Fitting a minibinder to the surface of ZapC

A binder has to cover a greasy patch without stranding the polar groups around it, which would otherwise be satisfied by water. This site on the cell division protein ZapC, from Alteromonadaceae, poses that problem: tryptophan, phenylalanine and leucine side chains lie among amides, hydroxyls and a charged glutamate. The starting design, a 70-residue minibinder, met this mixed surface with its beta strands.

Target sequence: MLLPSGHWKWYIDKQSHFLMIELNAGLSFQTAFVDSQLQVIPENLYFEILHSQCFIESLEAVNQSNVPFEQSVKTQIALNATAAKCFHKPVIHKSWLYEKHPSCLVGPEQQLAWLSCNQESYLVLTLQQQGSLALCLNLSEDFKTADNKIHKQFSLINVHSDRLVSLEQINDDPIEQSNEHIN

Starting design: QELEYDSDGNRVLSYSVETVGNVTTDRMRFFDSKGRLKELIITIEKDSDDPNATTGTITSELRDLTSLLN

Co-folded model of the target and the binder:
Amino acid sequence: MLLPSGHWKWYIDKQSHFLMIELNAGLSFQTAFVDSQLQVIPENLYFEILHSQCFIESLEAVNQSNVPFEQSVKTQIALNATAAKCFHKPVIHKSWLYEKHPSCLVGPEQQLAWLSCNQESYLVLTLQQQGSLALCLNLSEDFKTADNKIHKQFSLINVHSDRLVSLEQINDDPIEQSNEHIN
Amino acid sequence: QELEYDSDGNRVLSYSVETVGNVTTDRMRFFDSKGRLKELIITIEKDSDDPNATTGTITSELRDLTSLLN
Repeated sequence: MLLPSGHWKWYIDKQSHFLMIELNAGLSFQTAFVDSQLQVIPENLYFEILHSQCFIESLEAVNQSNVPFEQSVKTQIALNATAAKCFHKPVIHKSWLYEKHPSCLVGPEQQLAWLSCNQESYLVLTLQQQGSLALCLNLSEDFKTADNKIHKQFSLINVHSDRLVSLEQINDDPIEQSNEHIN
Repeated sequence: QELEYDSDGNRVLSYSVETVGNVTTDRMRFFDSKGRLKELIITIEKDSDDPNATTGTITSELRDLTSLLN
């Protein structure tokens, strides 16, 4: 098994009902999600190759954004993004709470984007797109929408893509993007 | 099944684990699906030197090392 930790394991905490990751060294990471939000997860499920790939891809998306997150925050983003992509039940969209844009969410399926309401903009990571809908992970601090719902950091938001504005700095500046593909 | 052939593209070149005091560092080098050499470093720092400590911090760093191939 070629996982980053070799032994990372998913489990549901019986007291809190949060989805947990048992890490090395006797530590556990608590994801933002409780079992009622998730598909049924097999007991004692080790990280599979697909889970490790989701984790690495989420880290790449955050790093390419050039947003100066602390490394521990980047790790929490990537772990929560993996949990959501792999296990979260469908989320009903609430696009009407957010501002429309002349939308062209261009680039990879996972990217950082702005979501706006009440003259404020909130940073999200798009996790997947289904038709015109984008499932997003809230990277910002907690915020409240017009329906008085509080969206916690790392909660999921489903909206039509015309509510999202890609960051101009999504692409890093690797040589391969411009110079190796001119021909 | 085919480790060097896997369509997810990650062939592991090396990995190591080192523990110094309350810090455990996992380091993995691999090729991604585009043939780029990557290094993933996972650091777990417990809040105390107690080997039974259950609180701490996890960090991760992903680096592109492709320039080392030429």

The structures and binding effects described here were all computed, and confirming them would take experiments. Each variant made a substitution in the working design, meaning the best binder up to that point.

At the start, strands 3, 4 and 5 formed the interface. Binder I42 and I58 rested against target W8, binder F30 touched target I56, and polar side chains reached target N24, A25, E60 and T75.

The first variant made D26→L on strand 3, replacing an aspartate that hydrogen-bonded to target N24. In terms of predicted binding, it was an improvement over the starting design. The leucine packed against N24 instead, and binder L40 gained contact with target F55. Burying a carboxylate is costly, and the old hydrogen bond may not have repaid that cost. This variant became the working design.

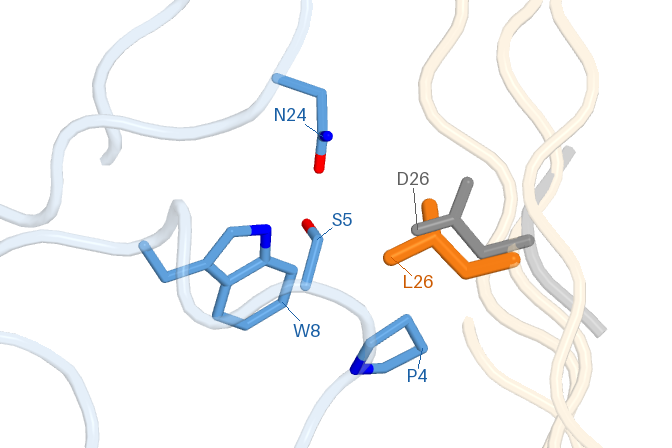
D26→L near target P4, S5, W8 and N24, with the old side chain in gray, the new one in orange and target residues in blue. Throughout, dashed lines are the polar contacts of just the one model drawn; the discussion ignores those that don't recur across predictions.

On strand 4, I44→N put an amide where isoleucine had packed against target N24 and L27. The predicted effect on affinity was strongly detrimental. Asparagine kept only the L27 contact, and binder L26 lost target N24 while picking up S5. A polar side chain probably filled this space poorly.

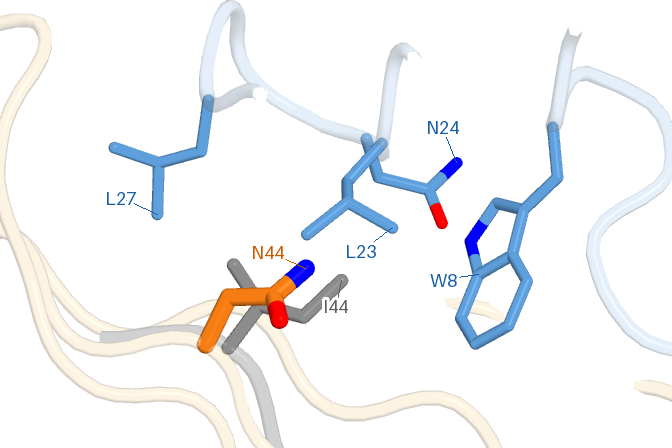
I44→N with target W8, L23, N24 and L27.

A53→I enlarged a loop alanine that only grazed target L27. Compared with the working design, this binder showed essentially no change in computed affinity. The isoleucine found no lasting contact, and binder K46 lost its hydrogen bond to the backbone of target A25. The extra bulk apparently had nothing to rest on, and alanine stayed.

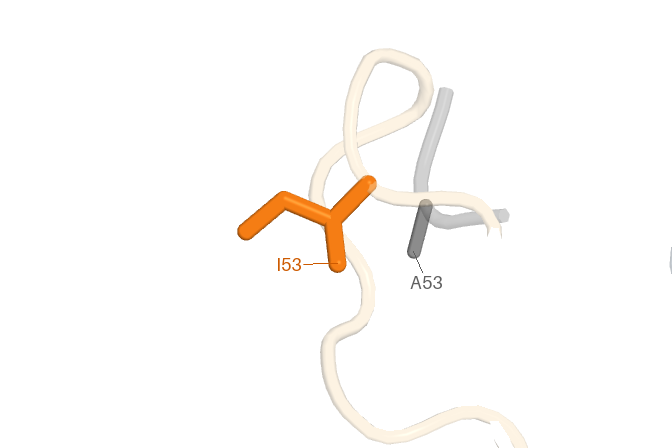
A53→I, with no target residue close enough to draw.

I44→T placed a smaller, hydroxyl-bearing residue at the position that touched target N24 and L27. This binder was expected to bind less avidly than the working design. Threonine reached L27 but not N24, while binder Y15 and L26 lost target P4 and N24, respectively. Keeping isoleucine's branched shape was apparently not enough.

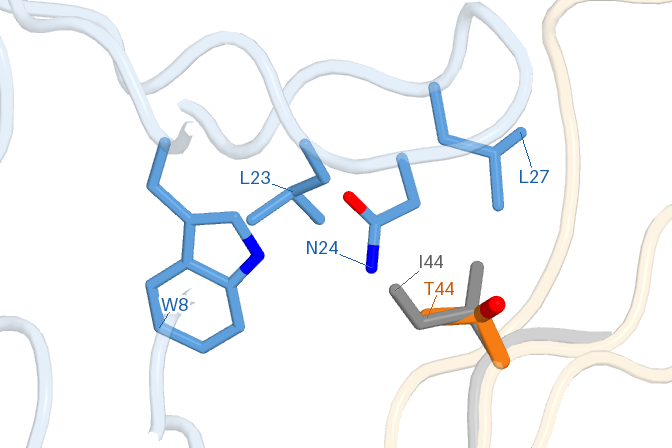
I44→T beside target W8, L23, N24 and L27.

T24→N changed a strand 3 threonine that packed against target N24. The prediction for this variant was that it bound worse. The new asparagine hydrogen-bonded to that same target residue, but binder Y15, L26 and L40 lost their packing against target P4, N24 and F55, respectively. The new bond probably did not make up for the lost packing.

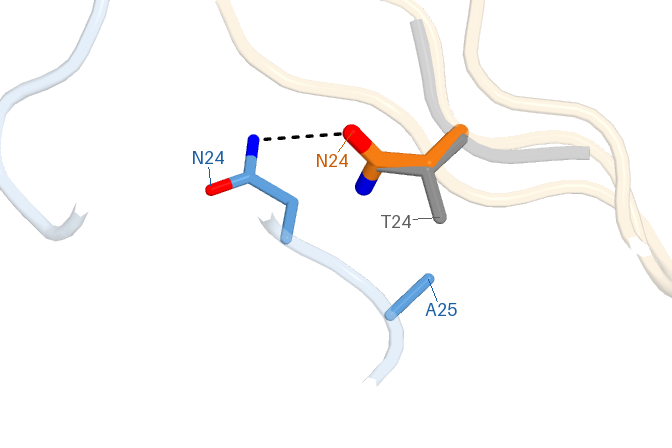
Binder T24→N next to target N24 and A25.

K46→F replaced a strand 4 lysine that lay against target A25 and L27 and hydrogen-bonded to the A25 backbone. With it, the binder ranked far below the working design in predicted affinity. The ring kept the packing but could not donate the bond, and binder Y15 and L40 lost target P4 and F55. That bond had also vanished with A53→I, at no evident cost, so the ring's bulk or the missing charge may have contributed.

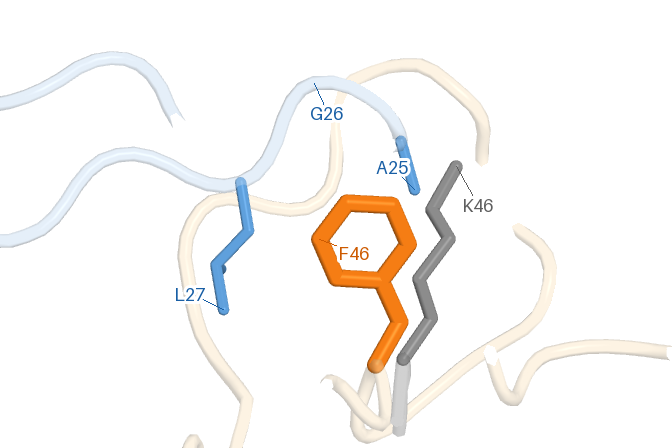
K46→F with target A25, G26 and L27.

Elsewhere on strand 4, K38→I removed a lysine that formed a salt bridge with target E60. In terms of modelled binding, this was neither a gain nor a loss. Isoleucine made no stable target contact, but binder V12, L26 and L62 picked up target L2, S5 and I56, respectively. Either that packing compensated or the bridge was worth little. The working design kept its lysine.

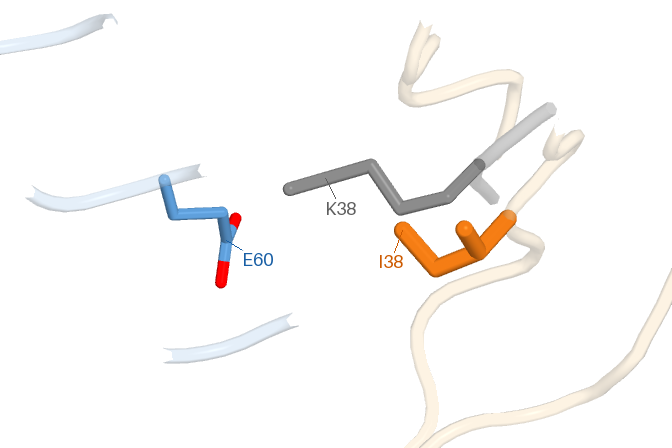
K38→I and target E60.

L40→M exchanged a strand 4 leucine that sat against F55 and I56 on a target helix. The computed effect on affinity was detrimental. Methionine kept both contacts and reached target P4, as did binder I42, while binder Y15 lost P4. These contacts do not explain the decline, though ordering a more flexible side chain may have carried a cost.

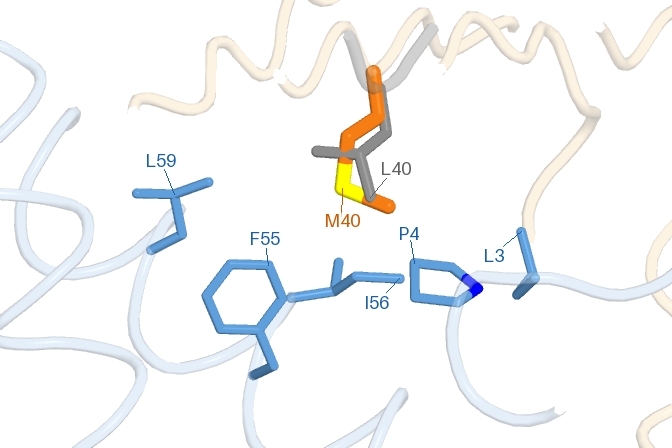
L40→M among target L3, P4, F55, I56 and L59.

On strand 5, I58→S shortened an isoleucine that touched target W8, L23, T75 and L79. Compared with the working design, the variant showed a large loss of predicted affinity. It could not be placed reliably on the target, so its contacts are unknown. A small hydroxyl group was probably unable to fill this largely hydrophobic pocket.

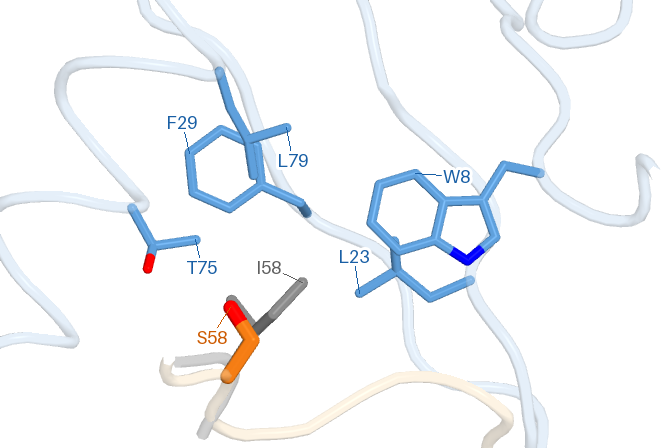
I58→S laid onto the earlier design's pose, with target W8, L23, F29, T75 and L79.

K38→Q put a neutral amide in place of the lysine paired with target E60. This binder was expected to bind far less avidly than the working design, and no trustworthy bound arrangement emerged. Loss of the salt bridge alone cannot account for that, because isoleucine had been tolerated here. Why glutamine differed remained unclear.

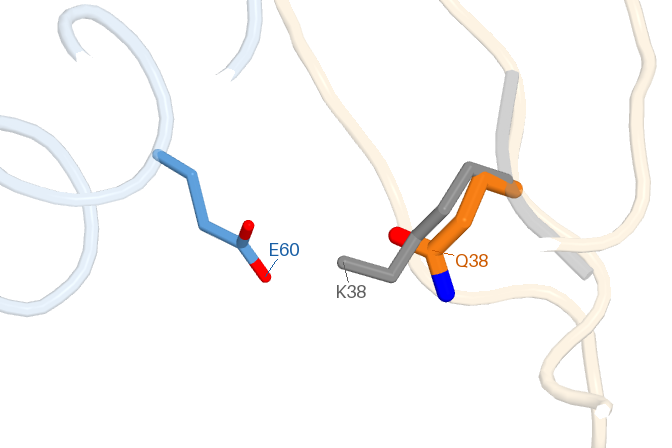
K38→Q and target E60.

F30→R brought a charge to strand 3, where phenylalanine had touched target M1 and I56. The upshot for this variant was about the same predicted binding. Arginine kept I56 but not M1, and binder L62 also reached I56. Arginine's long hydrocarbon stem may have stood in for the ring. The substitution was not carried forward.

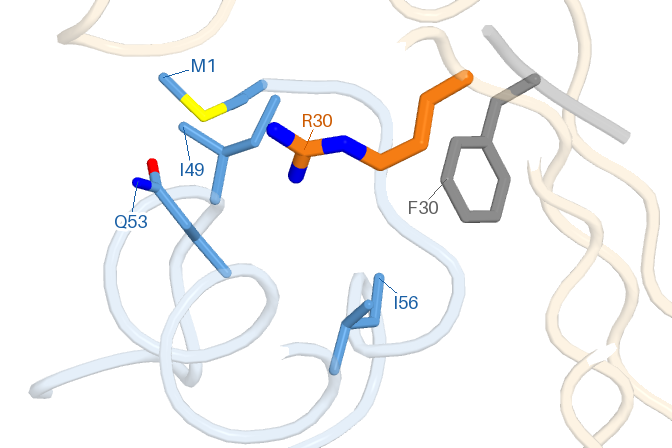
F30→R near target M1, I49, Q53 and I56.

On strand 2, Y15→A trimmed away a tyrosine ring that lay against target P4 and S5. With it, the binder ranked above the working design in predicted affinity. Alanine touched target L3 instead, and binder L26 lost its contact with target N24. The smaller residue may have let the strand settle more comfortably against the target's N-terminal loop. Y15→A joined D26→L in the working design.

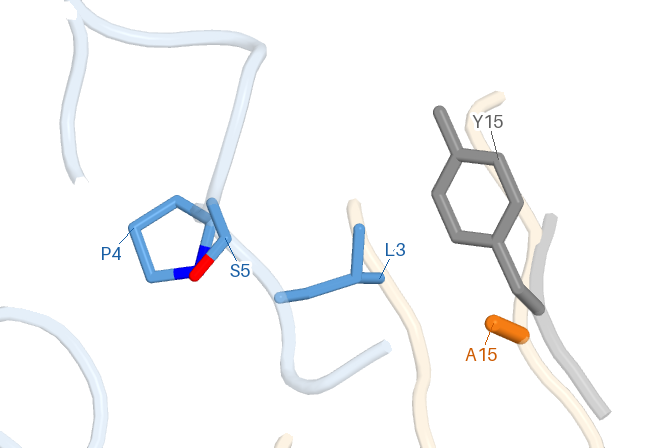
Y15→A with target L3, P4 and S5.

I44→V took a single carbon from the isoleucine that contacted target N24 and L27. In terms of predicted binding, it was a large step backward. Valine kept only L27. Binder A15 lost target L3, and binder T24 lost target N24, although binder L26 regained it. Valine is nonpolar yet missed N24 just as asparagine and threonine had, suggesting that isoleucine's reach and shape mattered.

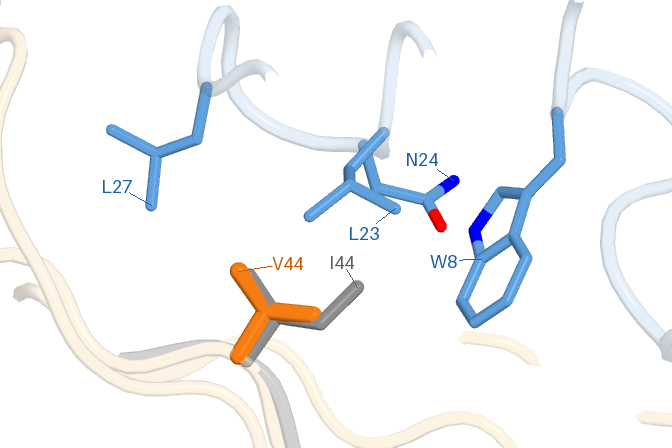
I44→V with target W8, L23, N24 and L27.

E61→D shortened a strand 5 glutamate that just brushed target Q71. The expected effect on affinity was detrimental. Aspartate was equally peripheral, but contacts shifted elsewhere: binder A15 lost target L3, binder M28 traded target L2 for P4, and binder L26 and S60 gained target N24 and L59. Nothing local explains the result, though aspartate generally suits beta strands less well than glutamate.

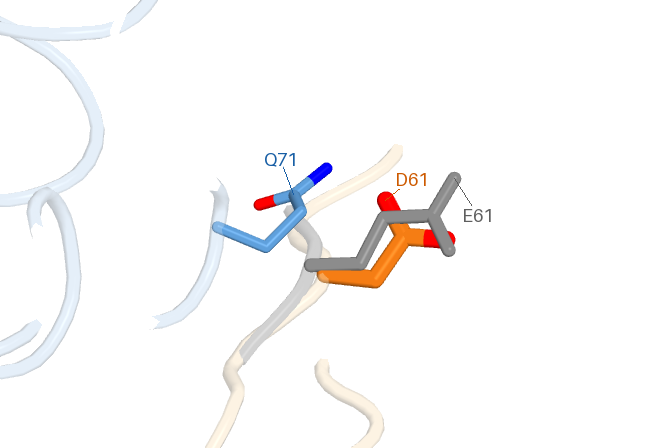
E61→D beside target Q71.

L26→H placed a polar ring on strand 3, where leucine now packed against target P4. Compared with the working design, this binder showed a large loss of computed affinity. Histidine kept P4 and hydrogen-bonded to target N24, while binder A15 and T24 lost target L3 and N24. Both aspartate and histidine made a bond to N24 and both trailed leucine, which suggests that this position preferred a nonpolar side chain.

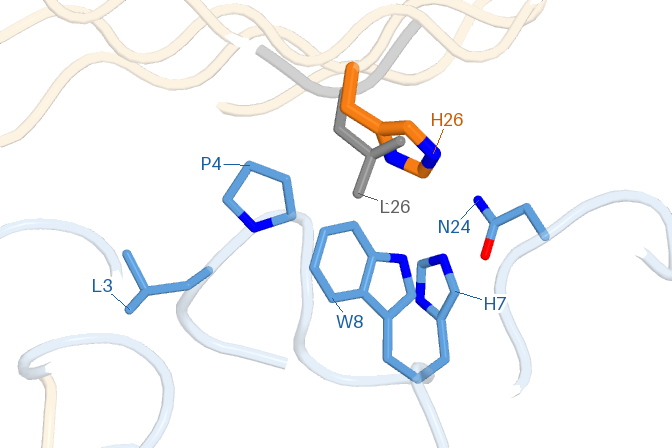
L26→H among target L3, P4, H7, W8 and N24.

V17→T swapped a methyl group for a hydroxyl on a strand 2 valine that packed against target H7. The variant was predicted to bind less avidly than the working design. Threonine left H7 and only skimmed target N24. Binder A15 lost target L3, binder M28 moved from target L2 to P4, and binder L26 regained N24. With the two side chains so alike in shape, polarity was the likely cause.

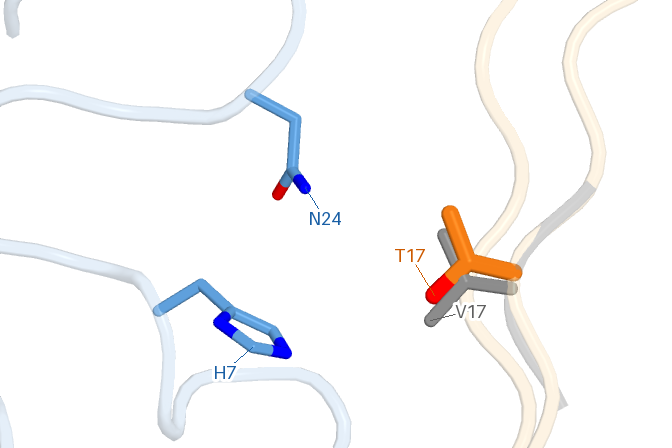
V17→T with target H7 and N24.

S60→N enlarged a strand 5 serine that hydrogen-bonded to target T75 through both backbone and side chain. The verdict on this variant was much worse predicted binding. Its position on the target was too uncertain to assign contacts. Possibly the larger amide could not fit where the strand ran close to the target helix.

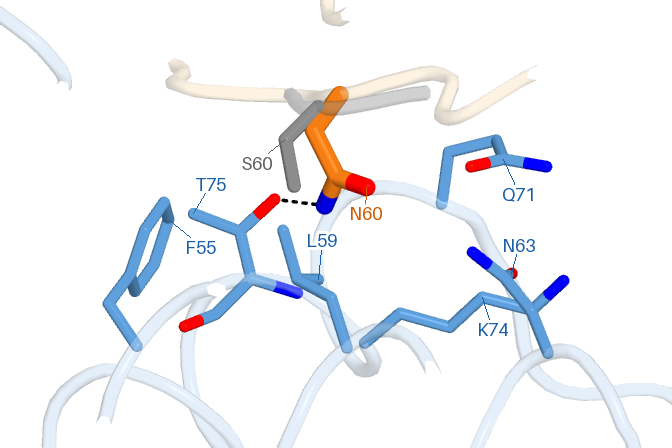
S60→N near target F55, L59, N63, Q71, K74 and T75.

The best design overall carried D26→L and Y15→A. It ranked far above the start in predicted binding, and its interface was modelled with confidence.

Final design: QELEYDSDGNRVLSASVETVGNVTTLRMRFFDSKGRLKELIITIEKDSDDPNATTGTITSELRDLTSLLN

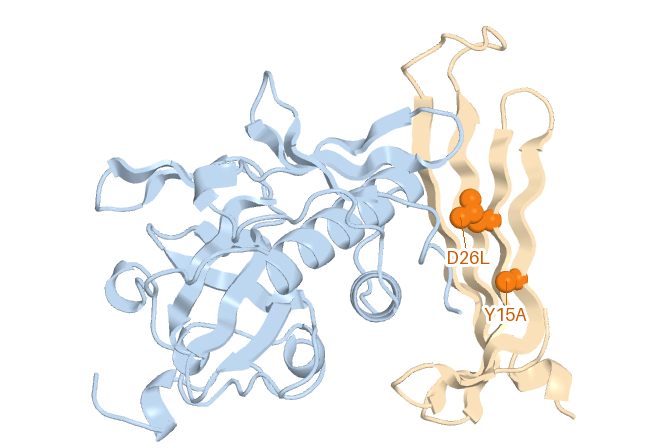
The whole final complex, with the target in pale blue, the binder in pale orange and the side chains from D26→L and Y15→A as orange spheres.

For this target, the predictions favored nonpolar side chains of closely matched size. Binder I58 covered target W8, L23 and T75, and binder I44 spanned target N24 and L27. Every replacement tried at those positions lowered predicted affinity. Along the target's N-terminal loop, the preferred binder residues were a small alanine at 15 against L3, valine at 17 against H7 and leucine at 26 against P4. Leucine also outperformed methionine at binder position 40, against target I56.

Among the binder's polar residues, the predictions favored a compact serine at 60 bonded to target T75, lysine at 46 beside target A25 and L27, threonine at 24 against target N24, and glutamate over aspartate at 61. There was more latitude at binder position 30, which accepted arginine. Binder K38, paired with target E60, could give way to isoleucine but not glutamine.

The computed results argued against shortening well-seated hydrophobic residues, making them polar, or crowding binder S60. They also argued against chasing hydrogen bonds to target N24: at binder positions 24 and 26, side chains that packed against that asparagine were favored over those that bonded to it.